# A nanobody against the strand and helix of a GRAM domain protein

A cysteine ends the chain of our target, a GRAM domain-containing protein from a Bacteroidales bacterium. It lies at the edge of the binding site, where a helix runs beside an exposed strand. The binder is a nanobody whose three loops, CDR1, CDR2 and CDR3, all reach this surface.

Target sequence: MKIEMNPNEMVIKANDSSQVLNGSSIKGKLILTNQRLYFKASDNGKRHNDVEIMPDDIKEVMLFNNRILFSTGLNIVTDDGIENKFLVKNRNDWSEMIVRMC

Starting nanobody: QVQLQESGGGLVQAGGSLRLSCAAAGRTDSIYFIGWFRQAPGKEREFVGTMAWSSSFTYYADSVKGRFIISRDNAKNTVYLQMNSLKPEDTAVYYCAASLTYTKREEEYAYWGQGTQVTVSS

The two are predicted to dock like this:
């Protein structure tokens, strides 16, 4: 499933990903555009599992390790203190590209 | 714990060049970014540019893009700011800072050097 694009929005990077929640995970795609960071959940068409993060709201990107896919953890911390945790390959490249957008 | 020390500041004529150094010591394996910031008299400190500690990634403020180049010597744990085509408005105290996260936010840089003065005369 693709996301609905805003005017003049272009995809910069997209990879298979999972969002990590308390005791569970949701499969999907992590998508960076020239306008936003978007997690498109791939299960059952429930759009409320999608996550949209605006670059201006990002305080920092932190790395974490998980037990199954070691070295794939990427934590997007927003100014309100909310943590958005994802598992993605090449997480250092993701982190650098996200910071460039901020 | 990370310790940072800037050097290389001084007085230079407009159009000239200077190279600043930022030597890092301590737990340097925990550094993600080394950033350069500057503060002119009476102004807020502003971002100049950053370099990733473990890659060739760099990012610069628009005001210095094309004139300033950040590089790194891994053997010396040192990051450099090469400042070319200097203008009087580049006059400031220059700071290097280390972040233990991926960020452009000044407040998230945990470790700071003492600063080095750069003065560009017209």
């Amino acid at each position: 499933m693709k996301i609905e694009m805003n005017p003049n929005e272009m995809v910069i990077k997209a990879n298979d990903s999972s969002q990590v929640l308390n005791g569970s995970s949701i499969k999907g795609k992590l998508i960076l555009t020239n306008q936003r960071l978007y997690f498109k959940a791939s299960d059952n068409g429930k759009r409320h599992n999608d996550v949209e993060i605006m670059p201006d709201d990002i305080k920092e990107v932190m790395l974490f390790n998980n037990r199954i896919l070691f070295s794939t953890g990427l934590n997007i911390v927003t100014d309100d203190g909310i943590e958005n945790k994802f598992l993605v390959k090449n997480r250092n490249d993701w982190s650098e590209m996200i910071v460039r957008m901020c | 714990q990370v310790q940072l020390q800037e050097s290389g500041g001084g007085l230079v004529q407009a159009g000239g060049s200077l190279r600043l150094s930022c030597a890092a010591a301590g737990r340097t394996d925990s550094i993600y970014f080394i950033g350069w910031f500057r503060q002119a008299p009476g102004k807020e400190r502003e971002f100049v540019g950053t370099m990733a500690w473990s890659s060739s990634f760099t990012y610069y403020a628009d005001s210095v893009k094309g004139r300033f180049i950040i590089s790194r010597d891994n053997a010396k744990n040192t990051v450099y700011l090469q400042m070319n085509s200097l203008k009087p408005e580049d006059t400031a105290v220059y700071y290097c800072a280390a972040s233990l996260t991926y960020t452009k936010r000044e407040e998230e840089y945990a470790y700071w050097g003492q600063g080095t003065q750069v003065t560009v005369s017209s």

The structures are models and the binding effects are computed estimates, none of them tested by experiment. Residues are numbered sequentially along each chain, without an antibody numbering scheme. Each trial makes one mutation in the baseline, the best design so far.

## CDR3 and the neighboring aromatic residues

Trial 1 is Y102L. In CDR3, the binder's Y102 pairs its backbone with target V61, packs against V61, L63, S95 and E96, and hydrogen bonds to N92. If we introduce leucine, the prediction is much looser binding. The model finds no reliable way to seat the variant. Leucine keeps the backbone groups but lacks the ring and hydroxyl that probably let tyrosine span strand and helix.

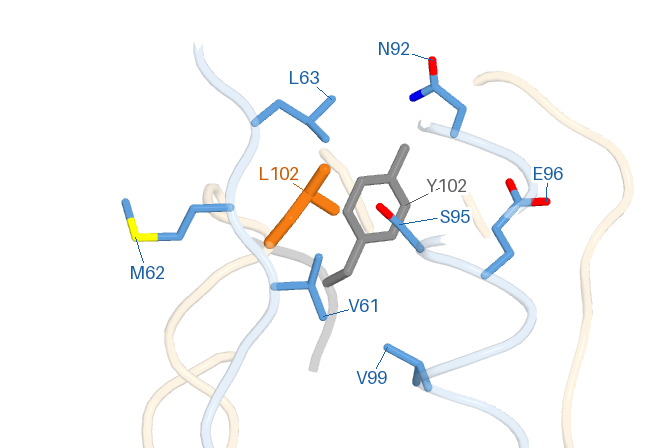
Y102L overlaid on the baseline pose near target V61, L63, N92, S95 and E96, with the old side chain gray, the new one orange and target residues blue. Here and below, any dashes link polar atoms that lie close in one sampled model; the text goes by what most predictions agree on, which may be fewer bonds.

Trial 2, F33W, enlarges a CDR1 residue that rests on V99 of the target helix. In this model, it appears to leave the binder far worse at binding the target. No dependable pose emerges, perhaps because the space beside V99 cannot take a larger rigid ring.

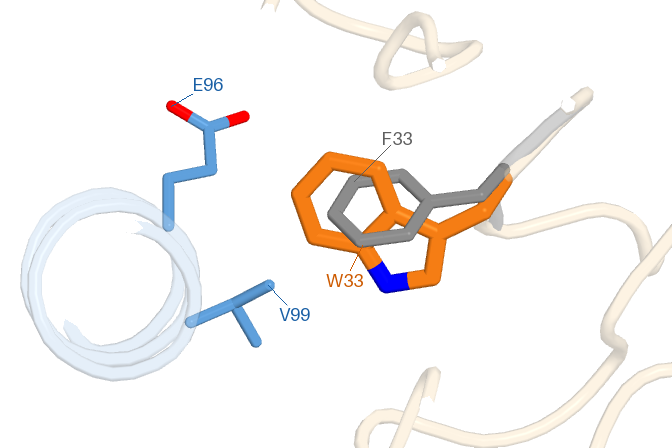
F33W overlaid on the baseline pose, with target E96 and V99.

Trial 3 is R105Q in CDR3. The arginine hydrogen bonds to the backbone of target D56 and I58, lies against K59 and forms a salt bridge with D79. Glutamine likely makes the binder much looser than the baseline, and its placement becomes uncertain. A shorter, neutral side chain presumably cannot serve both the backbone oxygens and the aspartate.

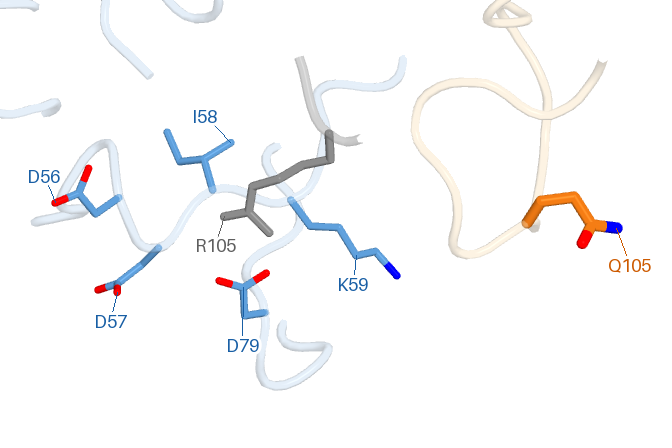
R105Q overlaid on the baseline pose, with target D56, I58, K59 and D79.

Trial 4, F57E, replaces a CDR2 ring that lies across target E96 and R100. With glutamate here, we expect a large drop in affinity. The model cannot settle on a complex. Although glutamate could in principle pair with R100, it may be repelled by E96, and it gives up the ring's packing.

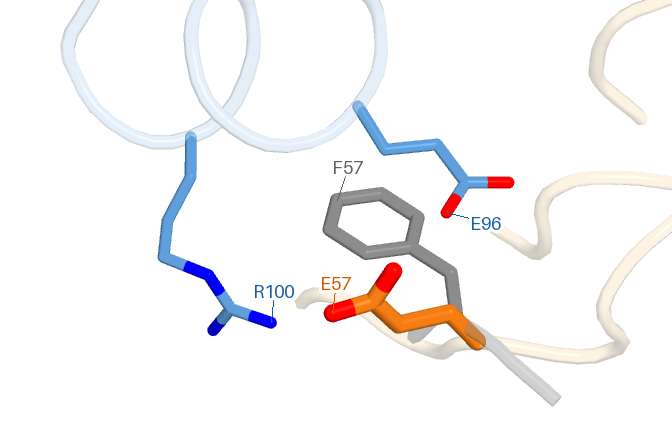
F57E overlaid on the baseline pose, with target E96 and R100.

Trial 5 is T101W. This CDR3 threonine hydrogen bonds to target E60 and touches both E60 and M62. Tryptophan appears to leave the modeled binder far worse at binding, with no trustworthy pose. It removes the hydroxyl and probably adds too much bulk where the loop runs close to the strand.

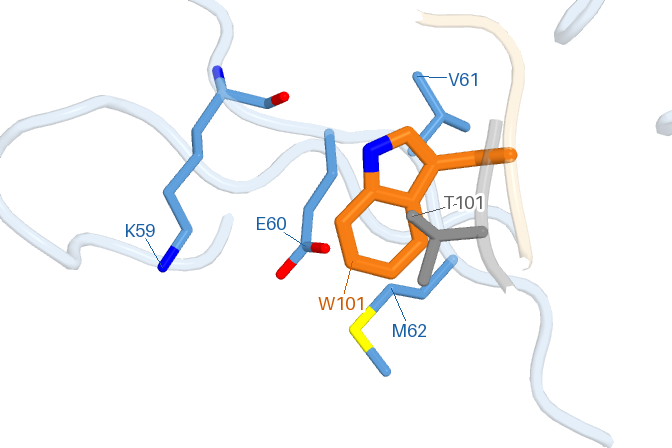
T101W overlaid on the baseline pose, with target E60, V61 and M62.

## The helix face around V99

Trial 6, F33M, returns to the CDR1 ring that touches target V99. Methionine is predicted to make the binder tighter than the baseline. M33 has no lasting contact with the target, but the binder's F57 now reaches V99. Taken with the tryptophan result, this suggests that a slimmer, flexible side chain lets CDR2 settle against the helix. F33M is carried forward.

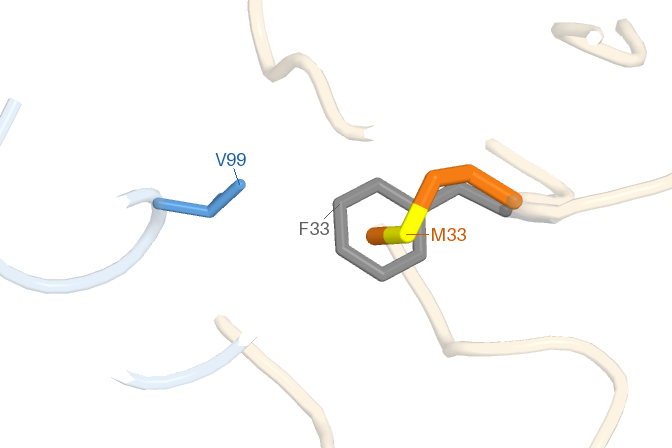
F33M, shown with target V99.

Trial 7 is F57R, at a ring that now covers target E96, V99 and R100. If we introduce arginine, the model predicts much looser binding and offers no convincing pose. Arginine might complement E96, but it would also sit beside R100. Since glutamate fares poorly too, this mixed patch seems to disfavor either charge.

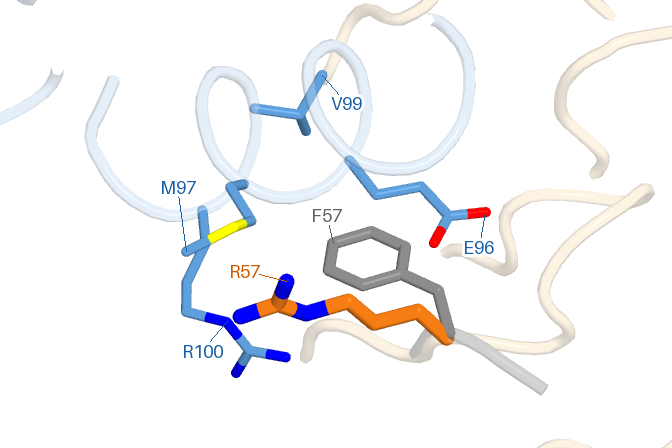
F57R overlaid on the baseline pose, with target E96, V99 and R100.

## The strand around E60

Trial 8, E108R, reverses a charge in CDR3. The binder's E108 packs and forms a salt bridge with target K59, but also lies near the like-charged E60. In this model, arginine appears to leave the binder better at binding. R108 lies against both K59 and E60 and forms a salt bridge with E60. Turning that repulsion into attraction apparently outweighs the lost pairing with K59. E108R joins the baseline.

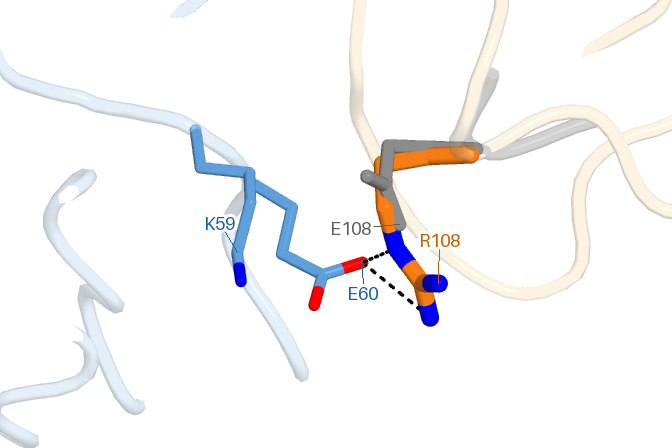
E108R, shown with target K59 and E60.

Trial 9 is T101V, which swaps a methyl group for the hydroxyl that bonds to target E60. Valine likely makes the binder far looser than the baseline. It still touches E60 and M62, but the hydrogen bond is gone, and the binder's Y59 loses contact with target R100. Because valine and threonine are so alike in shape, the missing hydroxyl is the probable cause.

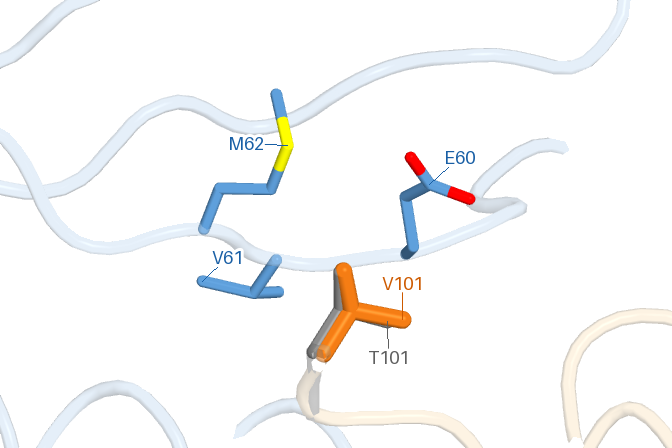
T101V, shown with target E60, V61 and M62.

## CDR2 and the groove beside the helix

Trial 10, T58H, changes a CDR2 residue that only grazes target R100. With histidine, we expect looser binding. H58 makes just as little contact, while its neighbors shift: F57 leaves target V99 and Y59 leaves R100. The binder's K104 gains a hydrogen bond to the R100 backbone, evidently too little to compensate. The larger residue may disturb how the loop sits.

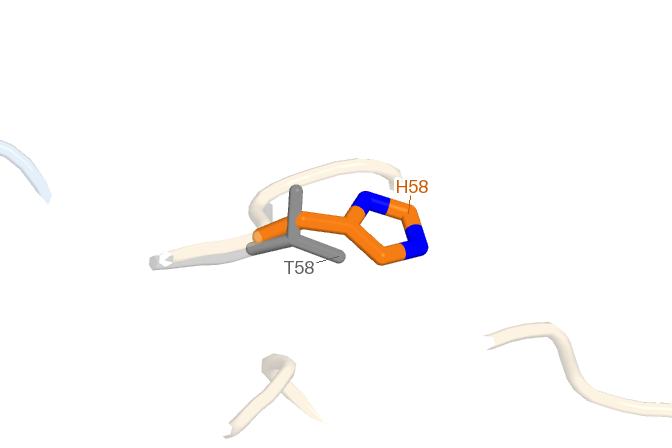
T58H, with no target residue near enough to be drawn.

Trial 11 is F57N, removing the ring from target E96, V99 and R100. In the model, asparagine leaves the binder about as good at binding as before. N57 hydrogen bonds to E96, as does the binder's Y59, and A52 comes to rest on the same glutamate. K104 gains a bond to the target's R100 backbone but stops packing against C102. A neutral amide seems able to trade packing for polar contacts at little cost. The baseline keeps F57.

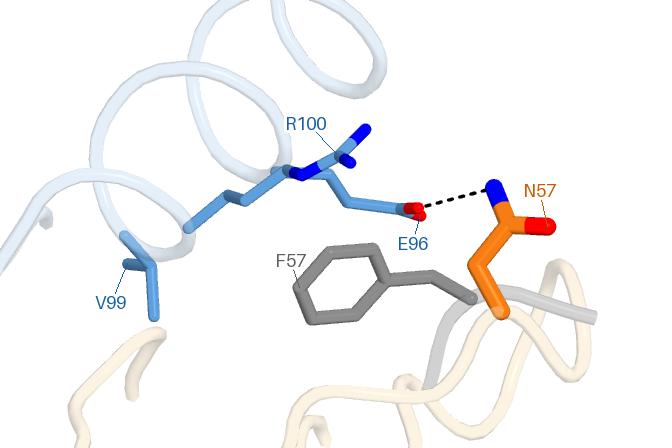
F57N, shown with target E96, V99 and R100.

Trial 12, Y102R, alters the CDR3 tyrosine that pairs with target V61, bonds to N92 and fills the space between strand and helix. Arginine likely makes the binder much looser than the baseline, and no credible pose is found. As with leucine, the ring and hydroxyl are lost, and the length of arginine seems a poor substitute in a partly nonpolar groove.

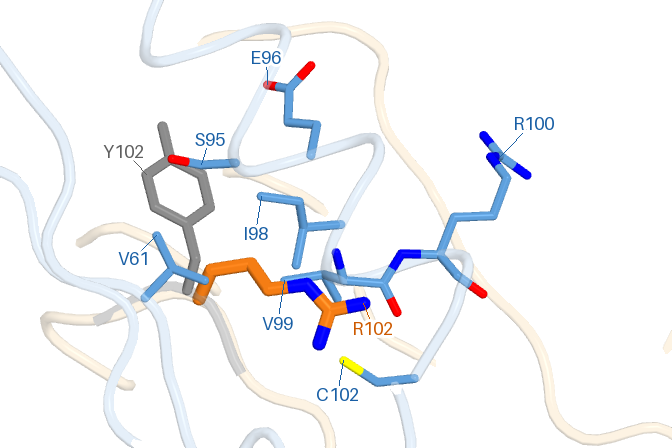
Y102R overlaid on the baseline pose, with target V61, S95, E96 and V99.

Trial 13 is Y59V, at a CDR2 tyrosine that leans on target R100. If we introduce valine, the prediction is tighter binding. V59 makes no persistent target contact, and the binder's K104 loses its hydrogen bond to the V99 backbone. These losses do not explain the gain, though they suggest that the tyrosine is dispensable. Y59V is carried forward.

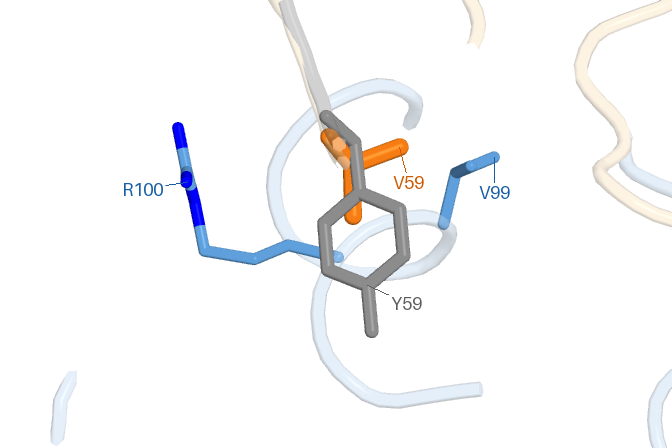
Y59V, shown with target V99 and R100.

## Both sides of the strand and the helix rim

Trial 14, T101S, trims the threonine that bonds to target E60 and touches M62. In this model, serine appears to leave the binder no better or worse at binding. S101 keeps its hydrogen bond and packing with E60 but no longer reaches M62, while the binder's V59 picks up contact with R100. Beside valine and tryptophan, this points to a small hydroxyl-bearing side chain as the requirement. T101 stays.

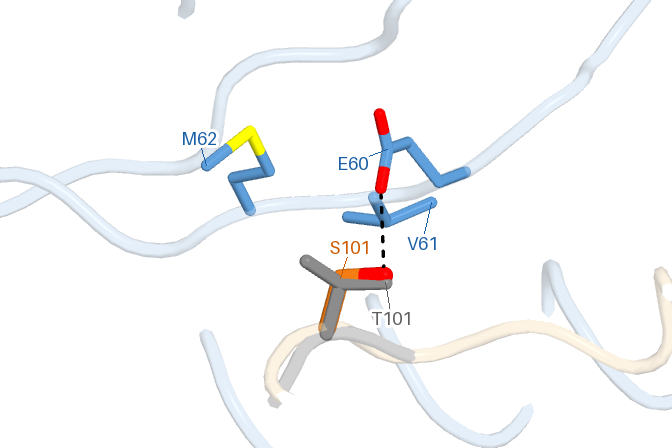
T101S, shown with target E60, V61 and M62.

Trial 15 is R105L, at the arginine that engages target D56, I58, K59 and D79. Leucine likely makes the binder looser than the baseline. It still packs against K59 but forms neither the backbone hydrogen bonds nor the salt bridge. That packing may explain why it keeps a pose where glutamine does not, though the two are tested on different baselines. Both results favor arginine's charged tip.

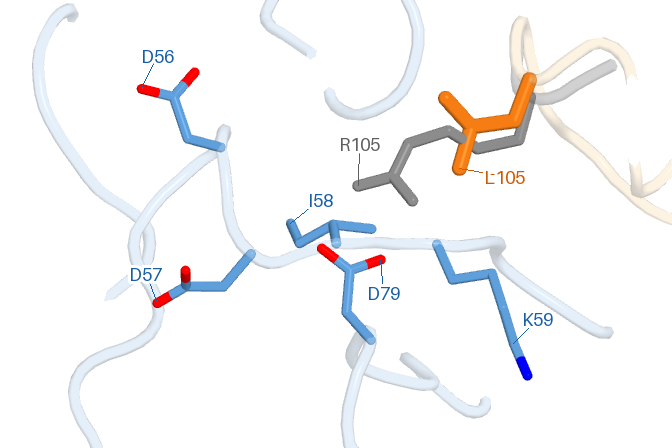
R105L, shown with target D56, I58, K59 and D79.

Trial 16, F57Y, adds a hydroxyl to the ring covering target E96, V99 and R100. With tyrosine, we expect looser binding. Y57 stays against E96 and R100 and hydrogen bonds to R100, while the binder's A52 and V59 gain contact with E96 and R100, respectively. It loses V99, however. The hydroxyl may pull the ring into a poorer position, but asparagine also gives up V99 without a penalty, so that loss cannot be the whole explanation.

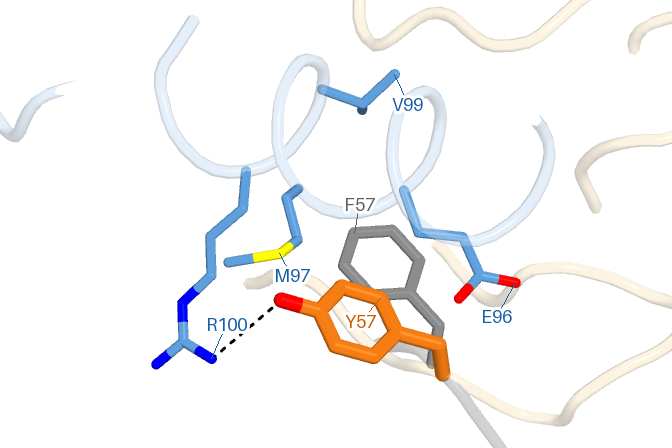
F57Y, shown with target E96, V99 and R100.

Trial 17 is Y32V, at a CDR1 tyrosine that rests on target L63. In this model, valine appears to leave the binder better at binding. V32 has no regular contact with the target, but the binder's Y102 now packs against V99 as well. Less bulk in CDR1 may let CDR3 sit more snugly between strand and helix. Y32V is kept.

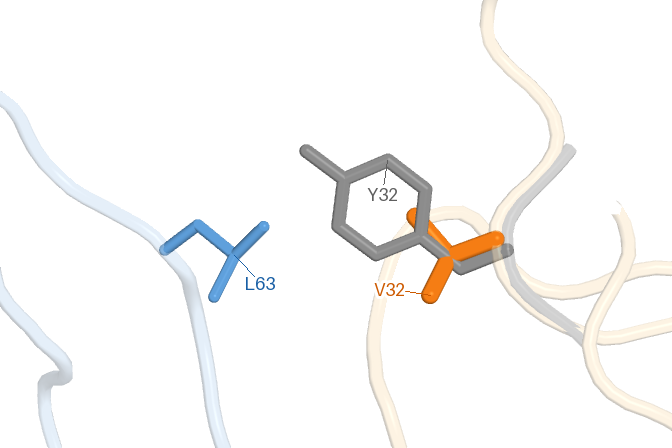
Y32V, shown with target L63.

## What this target wants from a binder

The best design combines Y32V, F33M, Y59V and E108R. It has a confidently modeled interface and is predicted to bind far better than the starting nanobody.

Final nanobody: QVQLQESGGGLVQAGGSLRLSCAAAGRTDSIVMIGWFRQAPGKEREFVGTMAWSSSFTVYADSVKGRFIISRDNAKNTVYLQMNSLKPEDTAVYYCAASLTYTKREERYAYWGQGTQVTVSS

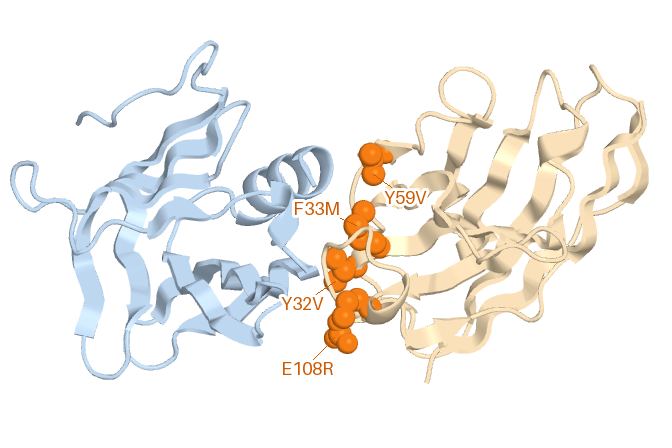
The whole final complex, with the target pale blue, the binder pale orange and the side chains that differ from the start as orange spheres.

The predictions favor an interface carried by CDR3. They favor tyrosine at binder position 102, pairing with the target's V61 backbone and reaching across to the helix, and a small hydroxyl-bearing residue at 101 to bond with E60. Arginine suits 105, where it meets D79 and the D56 and I58 backbone, and also 108, where it pairs with E60. The binder's T103 bonds to the K59 backbone, K104 to the terminal C102 and S55 to E96, though no trial varies these three.

On the helix, the predictions favor phenylalanine at binder position 57, with asparagine about equal. At 32, 33 and 59 they prefer valine, methionine and valine to the original aromatic rings, even though direct contacts are lost. They disfavor tryptophan at 33 or 101, a charge or tyrosine at 57, histidine at 58, and replacements that strip away the hydroxyl at 101, the tyrosine ring at 102 or the positive charge at 105.